User: How does a small helical binder grip a mostly loop-built site where lysines and arginines mingle with valines and exposed backbone? The target is peptidyl-tRNA hydrolase from Actinomycetes.

Target: MPQSFSSPSPSSFSLQPPSLSGHPDHAVPWGMQIAVRYDKVHPPRRIDVAEAAARAVVALLAAPASAPGGPWNQAVDYWRDGRIRKLVRRARGKRWEEVQEIDGVTITQDGPSGWGRAAARAFVPGPVRPLPGALAKTQVEGTHFPAGDELPSPPAAITARVAKDPAAADEIELGSASASAGALVTIEVTPLHEMTSGKLAAQCGHAAQLAWESPAMEPAFRRAWADDGYRVRVVVPSREQWESTTRPVRITDAGFTELDGPTETTRAYW

Starting binder: GAEFERALEEVWDRHDDIAVASEEGDVSDELVREIRRVIKDYEELIKEANPEHRAAAKRELKELKEIYRKVMRRR

Folding the sequences together gives this model.
């Protein structure tokens, strides 16, 4: 029977442009898989999932196991030297439990009252196929979390912030305000294009990785971020802010549409 | 109660299996029959569901019907 009809396309991966690493891609493509926990009754907010995914990526890369001499180091370095791919899948119930047995780092974080706890596991990079056991039993399609008009009105404290800084209005208009307002690193998401929940999480993972790896991040700041559990604040700036500012980290995704060139999806600053 | 939640959880597990099979390109008669059975099970559970479970089940049923359409188009 033909399996070619359902094979994942390159566009299902969240890709960095090849020039980011400066090296050609590997003959066998490698990727970092990310599983996000799905709860059908109490789903977490899209923004909380994206933040948890970004934290999991950095926590994995910063783990002693990923450092030189550690058991994950060779895989992480090999993947980083090629074309960097992250792919987000969802896992519910028993499958979420089973993927915890595969090497990686899990982050959980609470959302506001009424929404589920977000959880994401970033896995040690490996070949994109075959996937390790339980991870092959998770789905890529249908990775959707509530956002926009599915969210309640923002808390009063955030409403007061907009009164003082009208540029924050897009962030809270959709009830998408980060619950991690005190996080040390901010990830901006393009207001110009919509992304699926999975693509958003992968793009935020790219932004967080590049912030962690940035030579511009001071060692003392990097330590403070680690002590804070690598929290990130994901925001959607106004179109005016996005178009008039620049940030030390800027993420471009090559696989956004069939006819478009690279699209800038996220930025990070600290 | 607990009996209803167990039945819904079982339907969700079967739905998840369907989603993975569809993603891998399965278009077999066995898959189509299972999709139809799970759709029917959702419809029965929705009748008895409290508002919270009914909303969740309706969202999942919509997703499953989209998977069904994709599988039928590929056949």
């Amino acid at each position: 029977m033909p399996q070619s009809f359902s094979s994942p396309s390159p566009s299902s991966f969240s890709l960095q442009p090849p020039s980011l690493s400066g090296h050609p891609d590997h003959a066998v493509p490698w990727g970092m898989q990310i599983a996000v926990r799905y709860d059908k009754v109490h789903p977490p907010r899209r923004i909380d999932v994206a933040e948890a995914a970004a934290r999991a990526v950095v926590a994995l890369l910063a783990a002693p196991a990923s450092a030189p001499g550690g058991p994950w180091n060779q895989a992480v370095d090999y993947w980083r030297d090629g074309r960097i791919r992250k792919l987000v899948r969802r896992a519910r119930g028993k499958r979420w439990e089973e993927v915890q047995e595969i090497d990686g780092v899990t982050i959980t974080q609470d959302g506001p009252s009424g929404w589920g706890r977000a959880a994401a596991r970033a896995f040690v990079p490996g070949p994109v196929r075959p996937l390790p056991g339980a991870l092959a039993k998770t789905q890529v399609e249908g990775t959707h979390f509530p956002a926009g008009d599915e969210l309640p009105s923002p808390p009063a404290a955030i409403t007061a912030r907009v009164a003082k800084d009208p540029a924050a209005a897009d962030e809270i208009e959709l009830g998408s305000a980060s619950a991690s307002a005190g996080a040390l690193v901010t990830i901006e998401v393009t207001p110009l294009h919509e992304m699926t929940s999975g693509k958003l999480a992968a793009q935020c993972g790219h932004a967080a990785q590049l912030a962690w790896e940035s030579p511009a991040m001071e060692p003392a700041f990097r330590r403070a971020w680690a002590d804070d559990g690598y929290r990130v604040r994901v925001v959607v700036p106004s179109r005016e802010q996005w178009e008039s500012t620049t940030r030390p980290v800027r993420i471009t995704d090559a696989g956004f549409t069939e006819l478009d060139g690279p699209t800038e999806t996220t930025r990070a600053y600290w | 109660g607990a009996e209803f939640e167990r039945a819904l959880e079982e339907v969700w597990d079967r739905h998840d299996d369907i989603a993975v099979a569809s993603e891998e390109g399965d278009v077999s008669d066995e898959l189509v029959r299972e999709i139809r059975r799970v759709i029917k099970d959702y419809e029965e559970l929705i009748k008895e569901a409290n508002p919270e479970h009914r909303a969740a089940a309706k969202r999942e049923l919509k997703e499953l019907k989209e998977i069904y359409r994709k599988v039928m188009r590929r056949r």

Expert: It has to pair with charges while covering the nonpolar surface between them. This minibinder starts with its first and third helices against the site. All structures and binding changes here come from prediction, not measurement.

User: The first trial gives the binder methionine in place of Glu23, threonine in place of Glu63 and glutamine in place of Arg74. What happens?

Expert: Computed binding falls sharply, and no reliable pose emerges. Glu23 hydrogen-bonds to the backbone of target Val140 and Glu141, and Glu63 pairs with target Arg90. Losing those polar partners may be the cost.

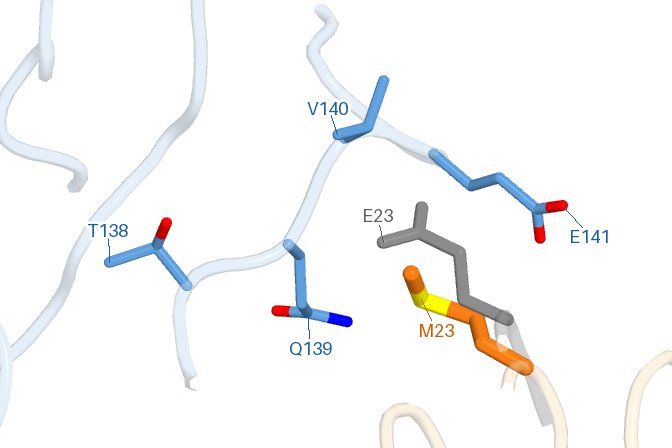
Methionine (orange) in place of Glu23 (gray), with target residues Thr138 to Glu141 (blue). Only one of the repeated predictions is pictured each time, with dashes for its possible hydrogen bonds; the text follows the consensus of the predictions, so the two can differ.

User: What about aspartate in place of Glu9, leucine in place of Val20 and arginine in place of Glu23?

Expert: This is strongly disfavored by the calculation, with no dependable pose. Shortening Glu9 could strain its salt bridge to target Arg92, while the larger side chains could crowd target Lys137 to Val140.

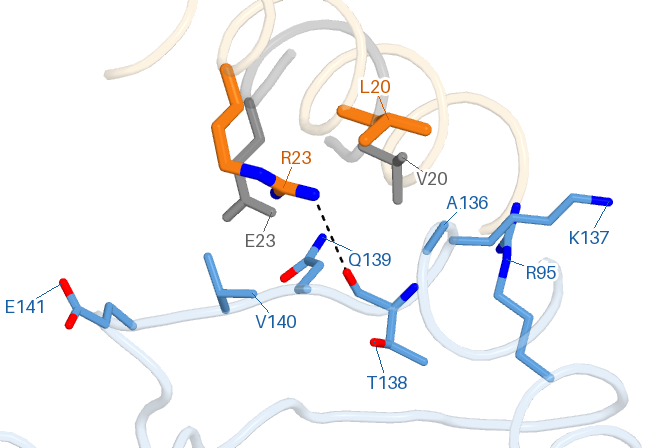
Arginine in place of Glu23 and leucine in place of Val20, near target Arg95 and Ala136 to Glu141.

User: And phenylalanine in place of Trp12, with lysine in place of Arg59?

Expert: Computed binding goes up, making this the current lead. The smaller ring still rests against target Lys40, Val41 and Arg92, and its backbone now hydrogen-bonds to Lys40. Lys59 bonds to target Tyr38 instead of the Lys40 backbone, while binder Glu60 loses Tyr38 and Glu63 loses target Arg90. The ring may fit better, but neither substitution is isolated.

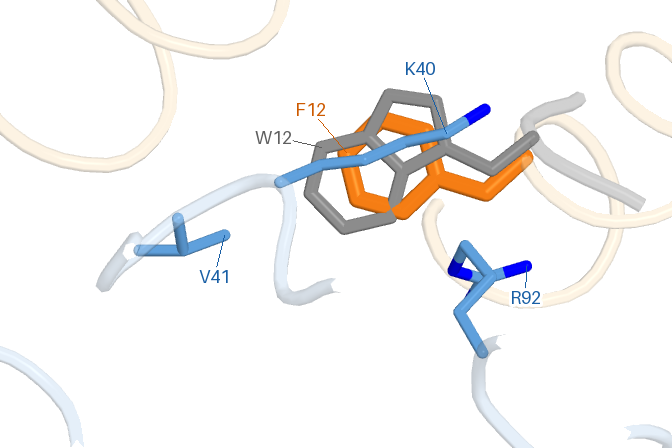
Phenylalanine in place of Trp12, beside target Lys40, Val41 and Arg92.

User: Next, methionine in place of Ala56 and glutamine in place of Glu60?

Expert: It is expected to be a much weaker binder, and its placement is uncertain. Ala56 sits against target Val41, perhaps leaving no room for methionine, and glutamine lacks the charge that pairs Glu60 with target Lys40.

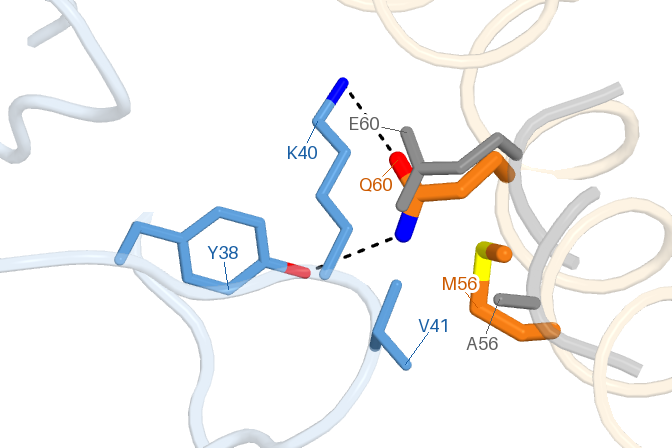
Glutamine in place of Glu60 and methionine in place of Ala56, by target Tyr38, Lys40 and Val41.

User: How about glutamate in place of Phe12, arginine in place of Asp17 and aspartate in place of Glu52?

Expert: Computed binding drops steeply, without a settled pose. Plausible causes are a charge replacing the ring over target Val41, arginine repelling target Arg95, and a shorter reach to target His42.

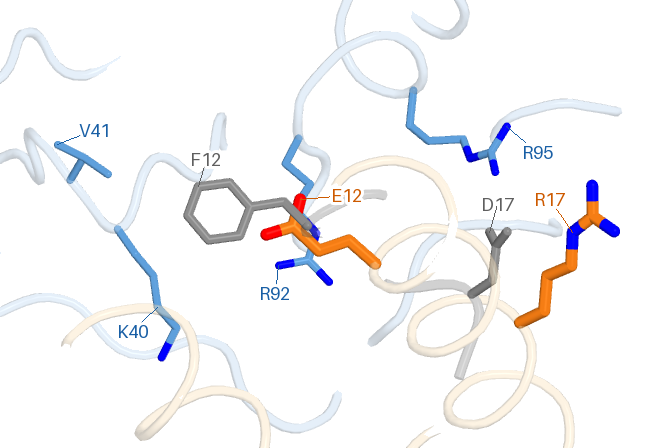
Glutamate in place of Phe12 and arginine in place of Asp17, with target Lys40, Val41, Arg92 and Arg95.

User: Take tryptophan in place of Asp17, lysine in place of Val20 and tryptophan in place of Glu24.

Expert: The calculation heavily disfavors them. The binder shifts, and the salt bridge to target Arg95 disappears. Lys20 bonds to the backbone of target Ala136 instead of nestling against Lys137 to Gln139, and Trp24 only grazes the target, apparently poor compensation.

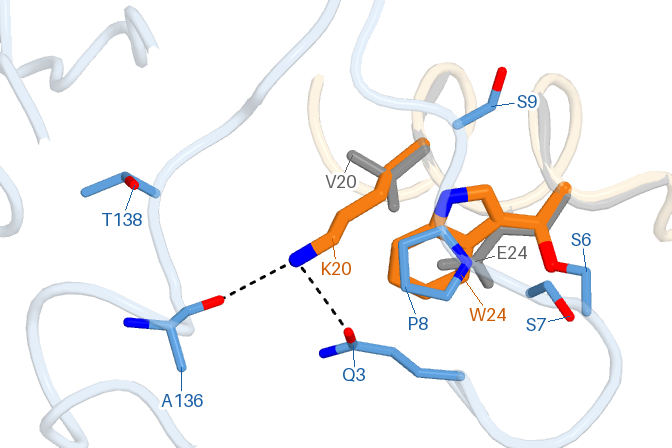
Lysine in place of Val20 and tryptophan in place of Glu24, with the old binder overlaid on the new pose, near target Ser6, Ala136 and Thr138.

User: What of isoleucine in place of Val20, glutamine in place of Glu23 and glutamine in place of Arg36?

Expert: This is expected to be a stronger binder and becomes the current lead. Ile20 reaches target Arg95 while keeping Lys137. Gln23 hydrogen-bonds to the backbone of target Thr138 and Val140, and no longer holds a negative charge beside Glu141. Either could help; Gln36, on the second helix, makes no lasting contact.

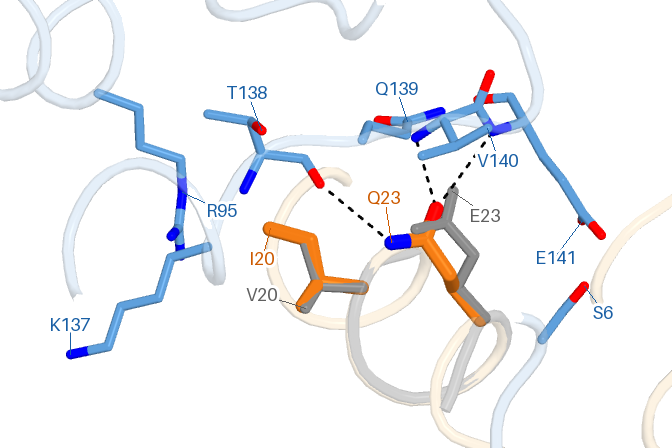
Glutamine in place of Glu23 and isoleucine in place of Val20, with the old binder overlaid on the new pose, near target Arg95 and Lys137 to Glu141.

User: And glutamate in place of Gln23, with arginine in place of Glu24?

Expert: Computed binding goes down. The like charge returns beside target Glu141, and binder Ala19 loses target Gln139. Position 24 only brushes target Ala136 either way, which points toward a preference for neutral Gln23 without proving it.

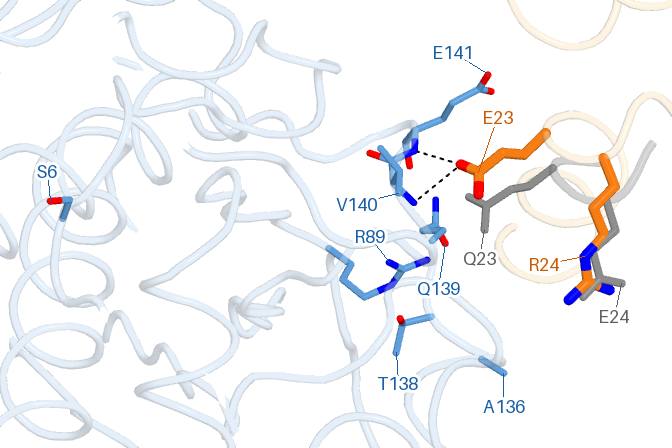
Glutamate in place of Gln23 and arginine in place of Glu24, near target Ala136 and Thr138 to Glu141.

User: Methionine in place of Gly25 and aspartate in place of Glu60?

Expert: The pair is strongly disfavored by the calculation, which finds no trustworthy pose. Aspartate may be too short for target Lys40, or the binder's loop may need glycine's flexibility.

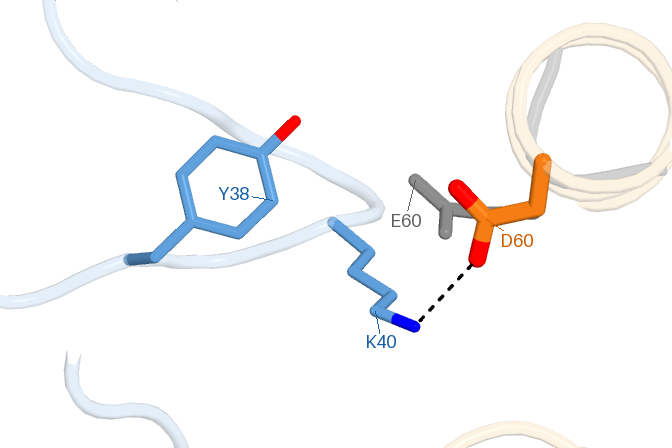
Aspartate in place of Glu60, with target Tyr38 and Lys40.

User: Consider phenylalanine in place of His15, glutamate in place of Gly25 and glutamine in place of Glu60.

Expert: A much weaker binder is expected. Gln60 hydrogen-bonds to target Lys40 but cannot form the salt bridge, and Phe15 only skims the surface. Binder Lys59 loses target Tyr38, though Glu63 regains target Arg90. Both the lost charge and the lost glycine are suspects.

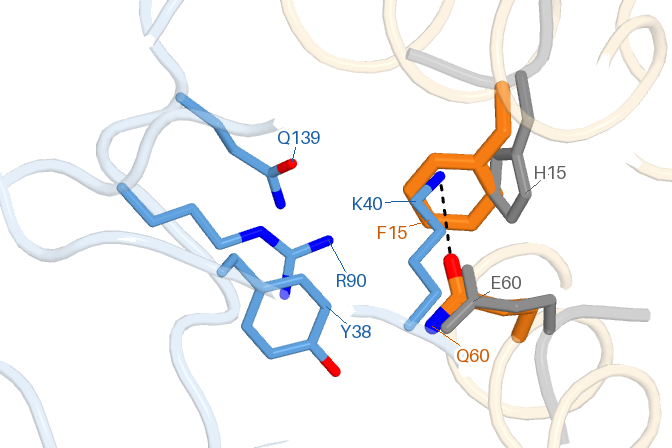
Glutamine in place of Glu60 and phenylalanine in place of His15, with target Tyr38, Lys40, Arg90 and Gln139.

User: What about isoleucine in place of Glu24, alanine in place of Glu52 and leucine in place of Glu60?

Expert: Computed binding plunges, and the pose is unresolved. These nonpolar side chains cannot reproduce Glu52's hydrogen bond to target His42 or Glu60's pairing with target Lys40, which probably matters.

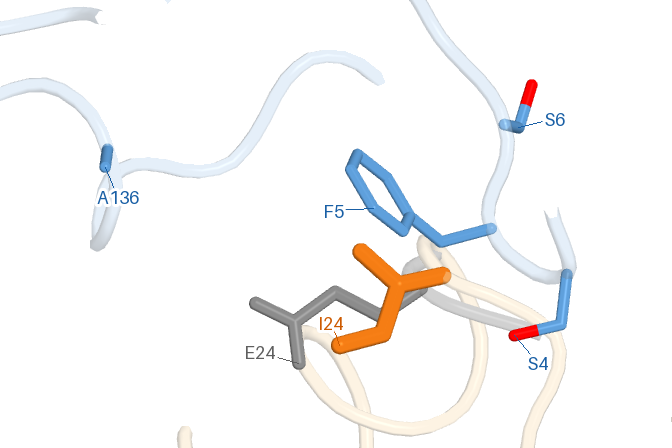
Isoleucine in place of Glu24, overlaid on the earlier pose, near target Ser4 to Ser6 and Ala136.

User: And valine in place of Asp26, with arginine in place of Lys59?

Expert: The calculation favors this, so it becomes the current lead. Arg59 trades lysine's bond to target Tyr38 for one to the Lys40 backbone and lies against Pro43. Binder Glu60 recovers Tyr38 and Glu63 pairs with target Arg90, though Phe12 loses its backbone bond. That network may explain the gain, but Val26, away from the interface, could contribute.

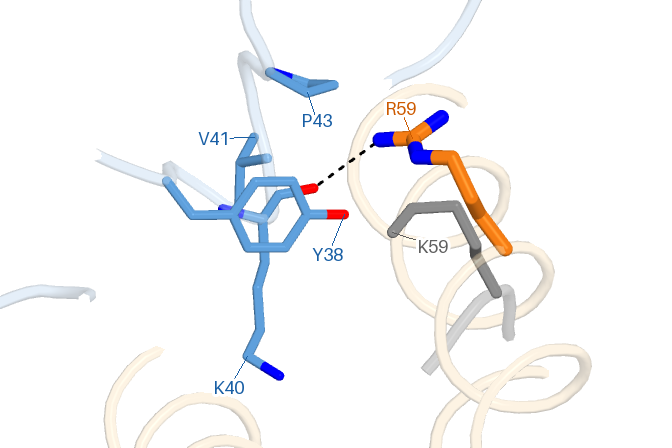
Arginine in place of Lys59, with target Tyr38, Lys40, Val41 and Pro43.

User: Threonine in place of Val27 and arginine in place of Lys70?

Expert: This is expected to be a weaker binder. Arg70 forms a salt bridge with target Glu141, which lysine scarcely reaches, but binder Ile20 slips off target Arg95 and Glu60 stops packing against target Tyr38. Thr27 has no steady contact, so any effect is presumably indirect.

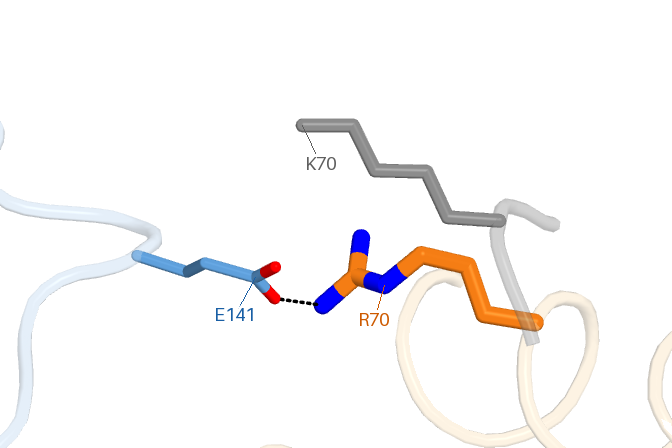
Arginine in place of Lys70, beside target Glu141.

User: How about leucine in place of Phe12, glutamate in place of Asp17 and valine in place of Ala19?

Expert: Computed binding falls a long way, leaving no credible pose. These conservative swaps alter contacts with target Lys40 and Val41, Arg95, and Gln139 respectively, suggesting that shape matters as well as chemical class.

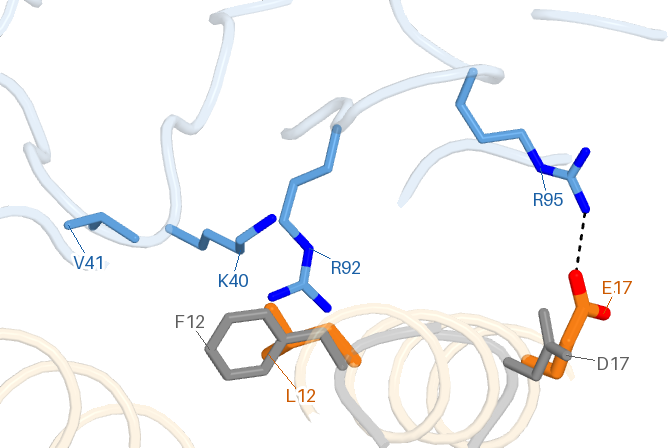
Leucine in place of Phe12 and glutamate in place of Asp17, with target Lys40, Val41, Arg92 and Arg95.

User: Asparagine in place of Ala19, tryptophan in place of Ile20 and asparagine in place of Glu52?

Expert: The calculation strongly disfavors the set. Asn19 keeps target Gln139, but Trp20 holds only target Lys137, and binder Asp17 loses its salt bridge to target Arg95, perhaps through crowding. Asn52 gives up the hydrogen bond to target His42.

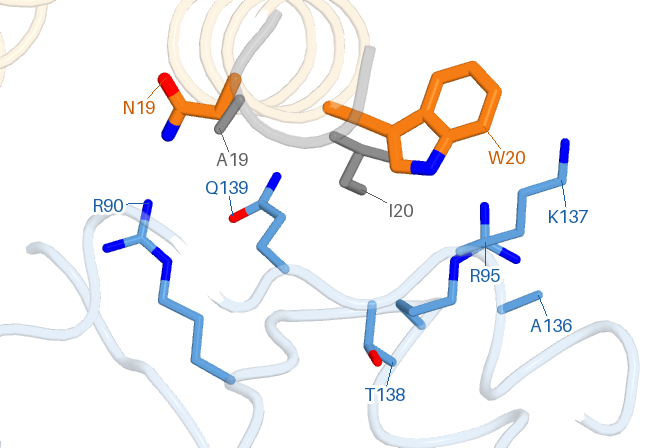
Tryptophan in place of Ile20 and asparagine in place of Ala19, near target Arg95 and Ala136 to Gln139.

User: What about methionine in place of Ile39 and arginine in place of Lys70?

Expert: Computed binding is essentially unchanged, so the current lead stays. Arg70 again pairs with target Glu141, to no evident benefit, and Met39 is off the interface. This hints that Thr27 drove the earlier decline.

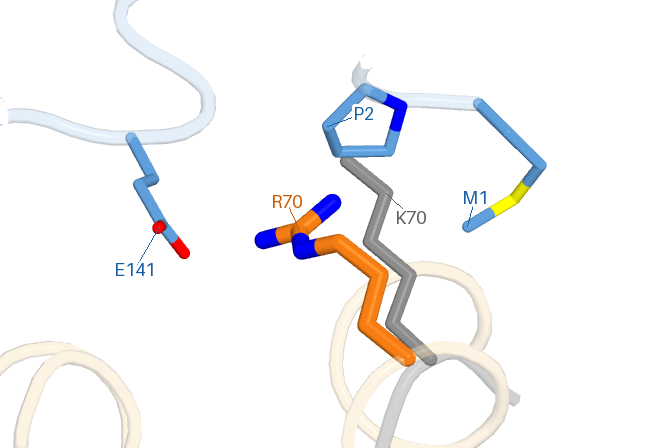
Arginine in place of Lys70, with target Met1, Pro2 and Glu141.

User: And those two substitutions plus asparagine in place of Glu24?

Expert: The calculation rates it about level with the current lead. Asn24 makes no lasting contact, Arg70 bridges to target Glu141, and binder Ile20 exchanges target Arg95 for Gln139, with no apparent net gain.

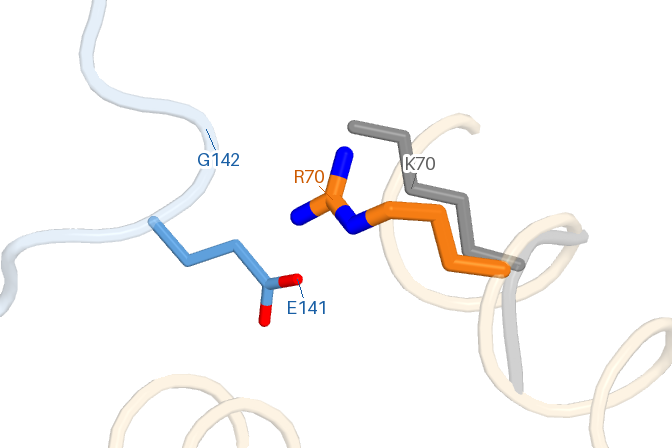
Arginine in place of Lys70, near target Glu141 and Gly142.

User: Which design comes out best, and what does this target want?

Expert: The best carries Phe12, Ile20, Gln23, Val26 and Gln36, with Arg59 restored. It is expected to be a much stronger binder than the start, with a confidently predicted interface.

Final binder: GAEFERALEEVFDRHDDIAIASQEGVVSDELVREIQRVIKDYEELIKEANPEHRAAAKRELKELKEIYRKVMRRR

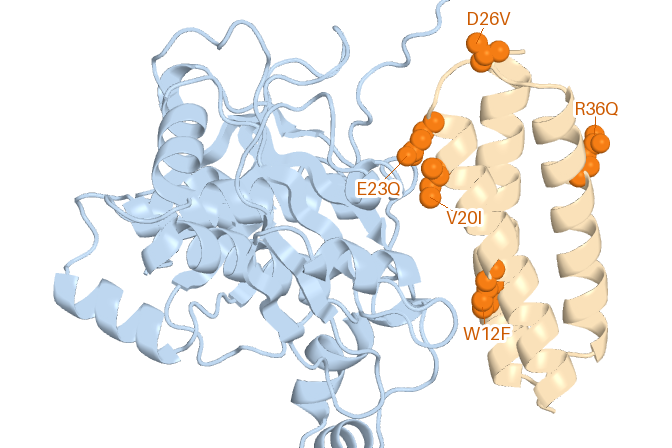
The final complex, with the target pale blue, the binder pale orange and side chains that differ from the start as orange spheres.

Substitutions came in groups, so individual preferences are inferred. The predictions favor acids facing the target's positive charges: Glu9, Asp13 and Asp16 at Arg92, Asp17 at Arg95, Asp16 and Glu60 at Lys40, and Glu63 at Arg90. Around target Val41 they favor Phe12, His53 and a small Ala56, with Glu52 bonding to target His42 and Arg59 to the target's Lys40 backbone. Along target Lys137 to Glu141, they favor a small Ala19, a medium-sized nonpolar Ile20 and a neutral, hydrogen-bonding Gln23.

They argue against shortening or neutralizing Glu52 and Glu60, replacing Asp17, putting tryptophan or lysine at position 20, or putting a charge at position 23. An extra salt bridge from position 70 brings no predicted gain.